# Designing a minibinder against an SKP1-like protein

The target was an SKP1-like protein from Oleaceae.

Target sequence: MVKLRSSDNEEFEIEDSRAEQCVTLKNIIEDDCASSVIPVQVESQILSKVITYLNIHGDSSLDEKDKNQFDEKFVDEDFPLLFEYMLAANYLDIKSLLDVCSTKVANKIENKSVEFTRRLFGIENDFTQEEEEKYRQKYAWAFEGIEED

Starting binder sequence: MRKKTVEELFEEAERKAKGISEELLKAVKRFKFIVEEYEEAGLKSEEALVLFASAVLEALFKKYQ

All structures and effects on binding described here were computed, not measured.

## The surface around target Phe83 and Asp99

The first design, Tyr38→Leu + Glu39→Arg in the binder's second helix, was predicted to impair binding severely. Tyr38 had rested against target Phe83, while Glu39 had no stable partner. Losing the aromatic ring may have mattered, but the new complex could not be modelled reliably.

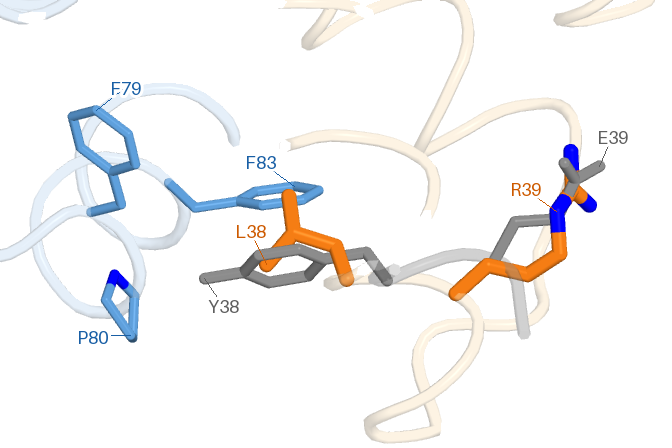
Tyr38→Leu + Glu39→Arg, overlaid on the earlier pose near target Phe79, Pro80 and Phe83, with old side chains gray, new ones orange and target residues blue. The close-ups each come from a single predicted structure, whose polar contacts are dashed; the text follows the consensus of the predictions, so the two can differ.

Arg30→Leu + Ala59→Gln left computed binding essentially unchanged, and the starting sequence remained the working design. Leu30 still touched target Ser113 but gave up the arginine's contact with target Phe116 and its hydrogen bond to the target's Ile109 backbone. Gln59 added a hydrogen bond to target Thr103, so loss and gain may have cancelled.

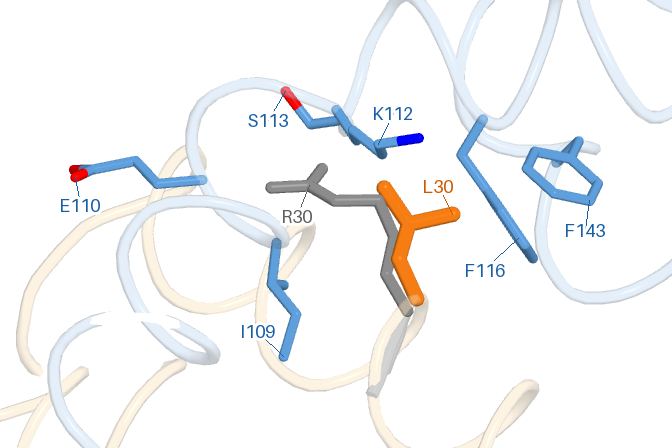
Arg30→Leu beside target Ile109, Ser113 and Phe116.

With Lys44→Tyr + Ala59→Lys, the modelled interaction got stronger, and both changes were kept. In the binder's loop, Tyr44 stayed against target Phe83 and replaced a salt bridge to target Glu84 with hydrogen bonds to that residue and the target's Pro80 backbone. In the third helix, Lys59 reached far enough to form a salt bridge with target Asp99. The binder also shifted position, and neither change could be credited alone.

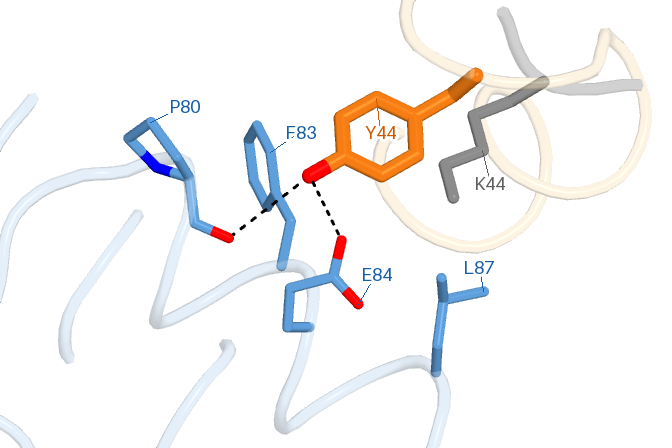
Lys44→Tyr beside target Pro80, Phe83, Glu84 and Leu87.

Phe31→Leu + Leu51→Phe was predicted to improve binding and became the working design. Leu31 preserved the contact with target Ile109. Whereas Leu51 had met only target Asn90, Phe51 also reached target Met86, Leu87 and Leu98. The larger ring plausibly covered this hydrophobic patch better, although it was not tested separately.

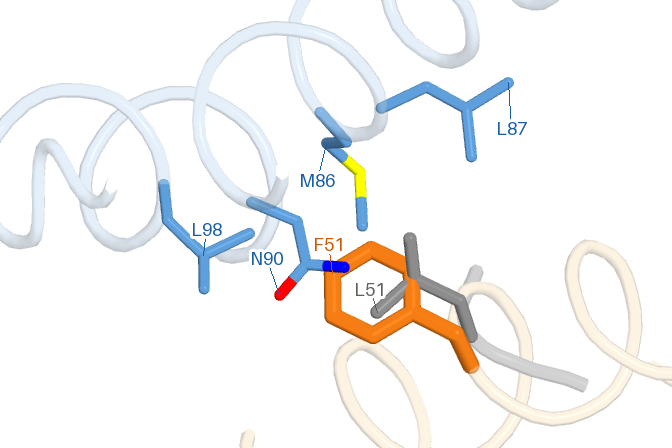
Leu51→Phe among target Met86, Leu87, Asn90 and Leu98.

## Polar contacts and the loop at binder position 44

Computed binding went down sharply with Lys26→Asn + Glu37→Gln + Leu49→Ala + Lys63→Ala. Binder positions 26 and 37 had made little or no contact. The alanines, however, removed Leu49's contact with target Phe83, along with Lys63's hydrogen bond to target Asn107 and salt bridge to target Glu110. These losses were the likelier cause.

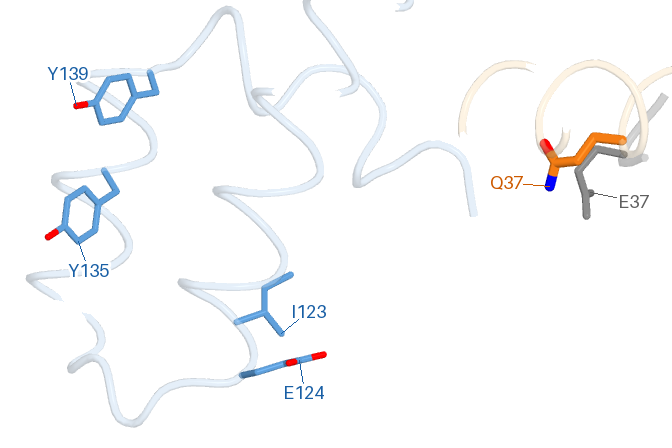
Glu37→Gln near target Ile123, Glu124, Tyr135 and Tyr139.

The design carrying Leu43→Ile + Tyr44→Lys + Lys59→Ala + Leu60→Phe was expected to be a much weaker binder. Lys44 regained its salt bridge to target Glu84 but lacked the tyrosine's contact with target Leu87, and Ala59 could not pair with target Asp99. Phe60 extended from target Ala106 to Ile109, evidently without compensating, while binder position 43 stayed out of contact.

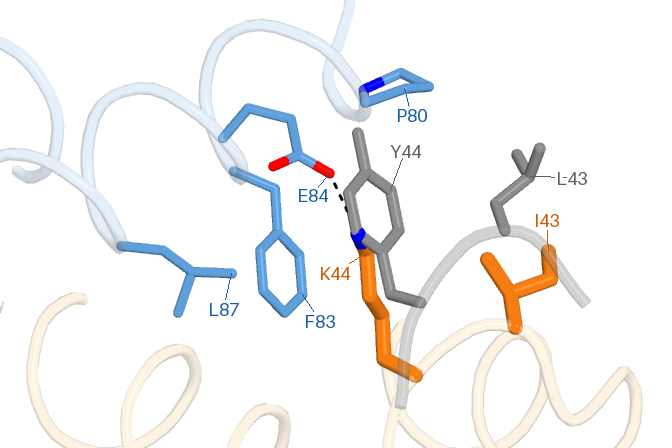
Tyr44→Lys + Leu43→Ile near target Pro80, Phe83, Glu84 and Leu87.

Phe33→Tyr + Tyr38→Val + Tyr44→Trp + Leu60→Ala was predicted to impair binding greatly. The original residues had all touched the target, at sites including its Phe116, Phe83, Leu87 and Ala106, respectively. No dependable placement emerged for the new binder, so the cause could not be traced.

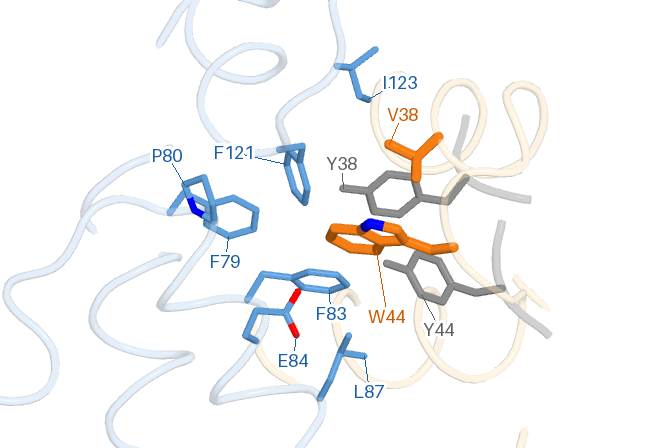
Tyr44→Trp + Tyr38→Val near target Phe79, Pro80, Phe83, Glu84 and Leu87.

## The aromatic patches around target Trp141 and Phe83

The modelled interaction got far weaker with Phe33→Thr + Ile34→Met + Phe52→Tyr + Lys63→Tyr. Binder Phe33 had lain against target Phe116, Leu120, Tyr139 and Trp141, none of which the small, polar threonine held. Met34 lost target Phe116, Tyr52 lost target Val105, and Tyr63 made neither of the lysine's polar bonds. The binder shifted as well, so the damage may have had several sources.

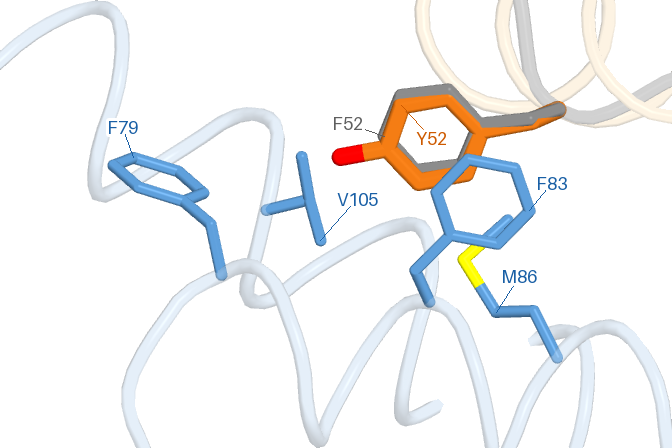
Phe52→Tyr beside target Phe79, Phe83, Met86 and Val105.

Lys29→Gln + Phe33→Tyr + Leu49→Ile + Leu60→Met lowered computed binding. Tyr33 retained only target Leu120, perhaps because its hydroxyl was poorly accommodated on this largely nonpolar surface. Gln29 and Ile49 lost touch with target Trp141 and Phe83, respectively, although Met60 gained target Ile109.

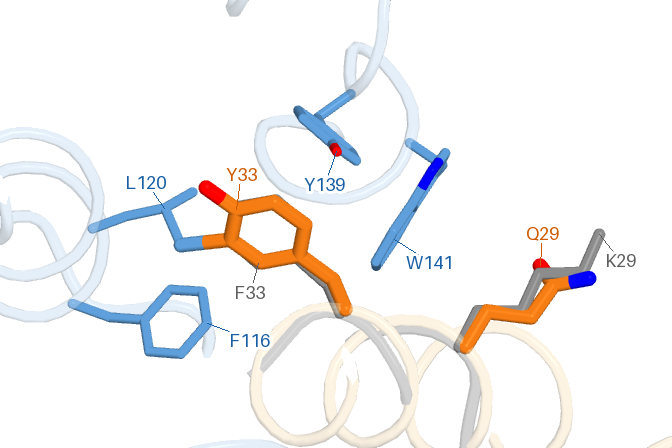
Phe33→Tyr + Lys29→Gln near target Phe116, Leu120, Tyr139 and Trp141.

Phe33→Val + Phe51→Ile was expected to give a weaker binder. Val33 no longer reached target Phe116 or Leu120, and Ile51 fell short of target Met86 and Leu98. Both replacements were hydrophobic, which suggested that size or shape also mattered at one or both sites.

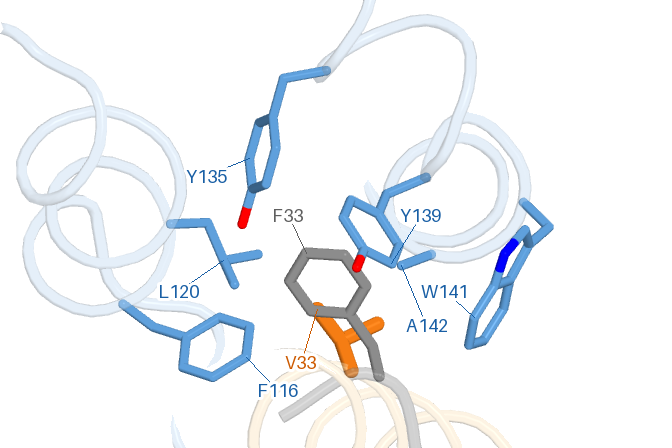
Phe33→Val beside target Phe116, Leu120, Tyr139 and Trp141.

For Tyr44→Leu + Phe52→Leu, the modelled interaction was about as strong as in the working design, which was retained. Leu44 touched only target Leu87 and could not hydrogen-bond to target Glu84. Leu52 kept target Phe83 and Met86 while trading Val105 for Leu87. Aromatic rings thus appeared dispensable at these binder positions.

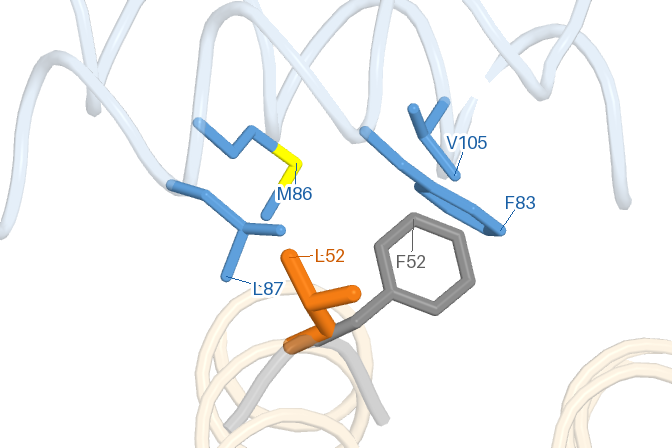
Phe52→Leu among target Phe83, Met86, Leu87 and Val105.

Under Phe33→Tyr + Tyr44→Pro, computed binding went down steeply. Tyr33 lost only target Phe116 this time, but Pro44 made no lasting contact, and binder Phe51 slipped off target Met86 and Leu87. Proline restricts the backbone and may have distorted the loop, though its effect could not be separated from that of Tyr33.

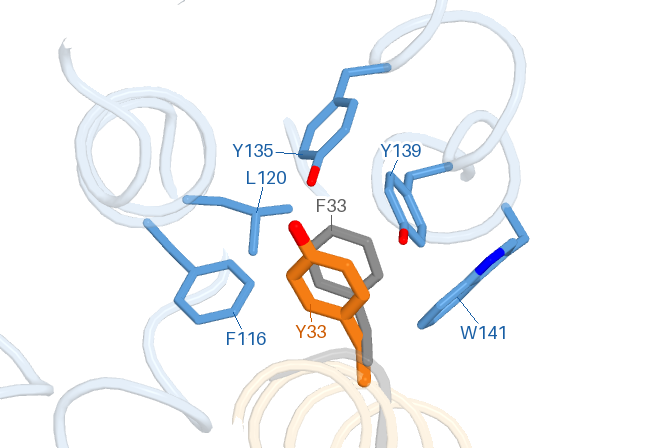
Phe33→Tyr beside target Phe116, Leu120, Tyr139 and Trp141.

Leu31→Ala + Phe33→Trp was predicted to impair binding. Ala31 only grazed target Ile109, and Trp33 kept target Phe116 and Trp141 but lost Leu120 and Tyr139. A bigger ring therefore did not cover more of the patch, and the shortened side chain at position 31 may have added to the loss.

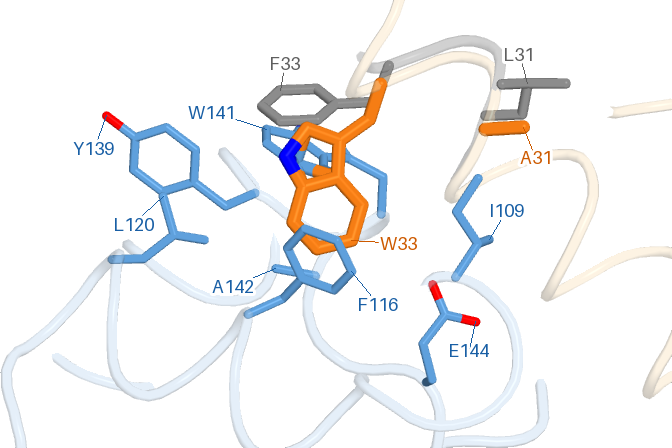
Phe33→Trp + Leu31→Ala near target Ile109, Phe116, Leu120, Tyr139 and Trp141.

## The surface from target Met86 to Ala106

A much weaker binder was expected from Phe52→Asp + Val56→Leu. The original pair had covered target Phe83, Met86, Val105 and Ala106. Burying a charge on that nonpolar surface would probably be costly, and the larger leucine may have crowded it, but the model was too uncertain to confirm either idea.

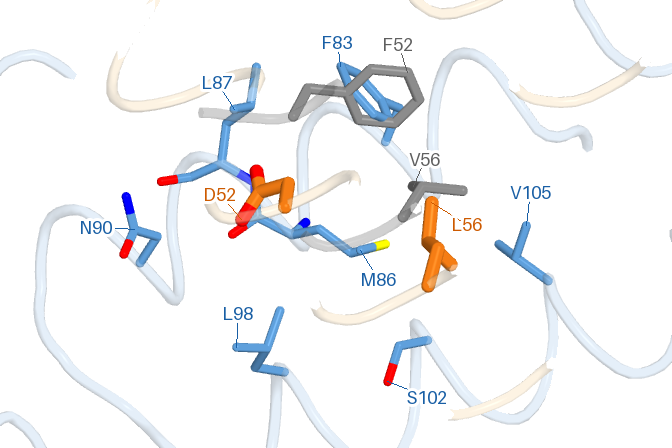
Val56→Leu + Phe52→Asp near target Phe83, Met86, Leu87, Ser102 and Val105.

With Leu49→Gln + Leu60→Gln, the modelled interaction weakened greatly. Gln49 left target Phe83, while Gln60 remained against target Ala106, whose methyl group offers an amide no hydrogen bond. Elsewhere, binder Phe33 lost target Phe116. Reduced hydrophobic burial was a plausible explanation.

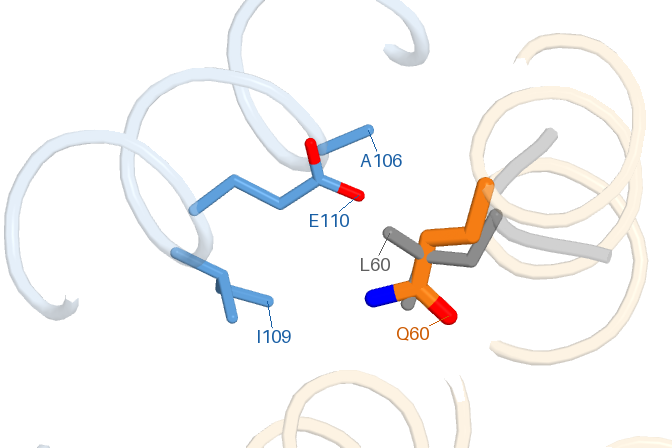
Leu60→Gln beside target Ala106, Ile109 and Glu110.

Tyr38→Phe + Leu60→Gln was predicted to impair binding severely. Phe38 added target Phe79 and Pro80 to the existing contact with Phe83, whereas Gln60 merely brushed target Ala106 and Ile109. A second large drop involving Gln60 pointed to a preference for leucine there, without excluding a role for the hydroxyl of Tyr38.

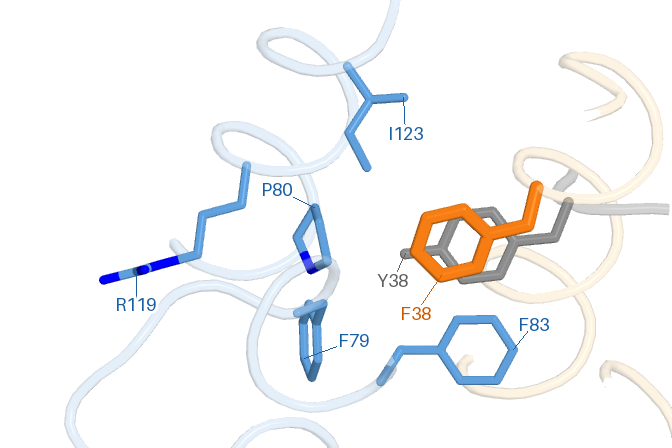
Tyr38→Phe near target Phe79, Pro80 and Phe83.

## The second helix against target Phe79 and Ile109

Computed binding went up with Lys3→Pro + Lys18→Arg + Ile34→Leu + Phe52→Leu, and all were carried into the working design. Binder positions 3 and 18 made no stable contact before or after. Leu34 kept target Phe79 and exchanged Ile109 and Phe116 for Phe83, while Leu52 again traded target Val105 for Leu87. The leucines may have fitted together better around target Phe83, but the contacts alone did not establish the source of the gain.

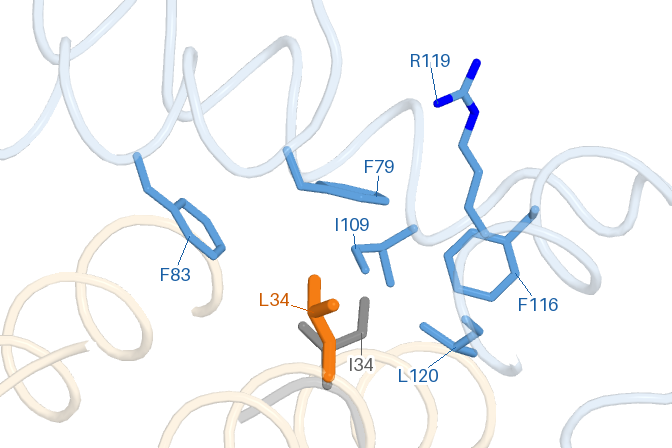
Ile34→Leu among target Phe79, Phe83, Ile109 and Phe116.

Lys26→Asn + Arg30→His was predicted to make little difference and was not adopted. Binder position 26 remained peripheral. His30 formed hydrogen bonds to the backbone of target Ile109 and Ser113, but lost the arginine's contact with target Phe116. Binder Phe33 also lost target Leu120 and Trp141, possibly offsetting the new bonds.

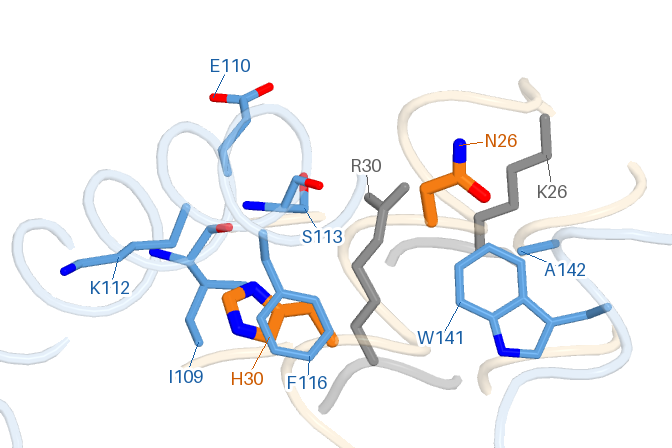
Arg30→His + Lys26→Asn near target Ile109, Lys112, Ser113, Phe116 and Trp141.

## The complete interface

The best design combined Lys3→Pro + Lys18→Arg + Phe31→Leu + Ile34→Leu + Lys44→Tyr + Leu51→Phe + Phe52→Leu + Ala59→Lys. Its interface was modelled with confidence, and it was expected to be a far stronger binder than the starting sequence.

Final binder sequence: MRPKTVEELFEEAERKARGISEELLKAVKRLKFLVEEYEEAGLYSEEALVFLASAVLEKLFKKYQ

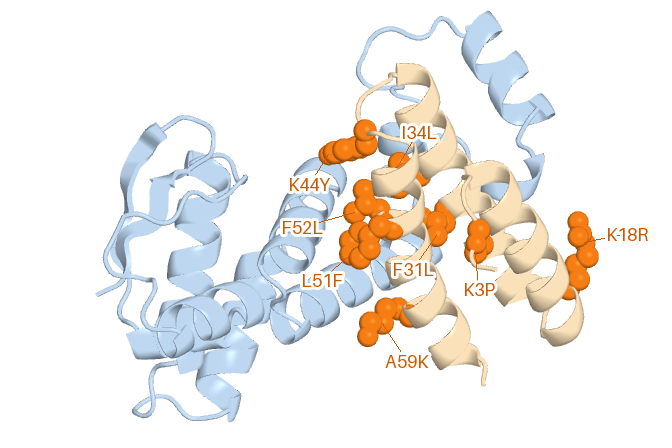
The final complex, with the target pale blue, the binder pale orange and side chains that differ from the start shown as orange spheres.

Because changes always came in groups, preferences at single positions remained inferences. The predictions favored a hydrophobic center, with binder Leu34, Tyr38 and Leu52 around target Phe83, Phe51 against target Asn90 and Leu98, and Val56 against target Met86, Val105 and Ala106. Binder Leu31 covered target Ile109, Leu60 met target Ala106, and Phe33 lay against target Leu120, Tyr139 and Trp141.

Around this center, they favored side chains that complemented the target's acidic residues: binder Lys59 paired with target Asp99, Lys63 with Glu110, and Tyr44 and Tyr64 hydrogen-bonded to Glu84 and Glu110, respectively. Binder positions 26 and 30 appeared more permissive, and leucine was tolerated at 44.

Computed binding fell in every design that replaced binder Phe33, Tyr38, Leu49, Leu60 or Lys63, even when the substitution was conservative. The predictions also argued against proline at binder position 44, a charge at 52 and glutamine at 60. Overall, they favored closely fitting nonpolar side chains, bordered by lysines long enough to reach the target's carboxylates.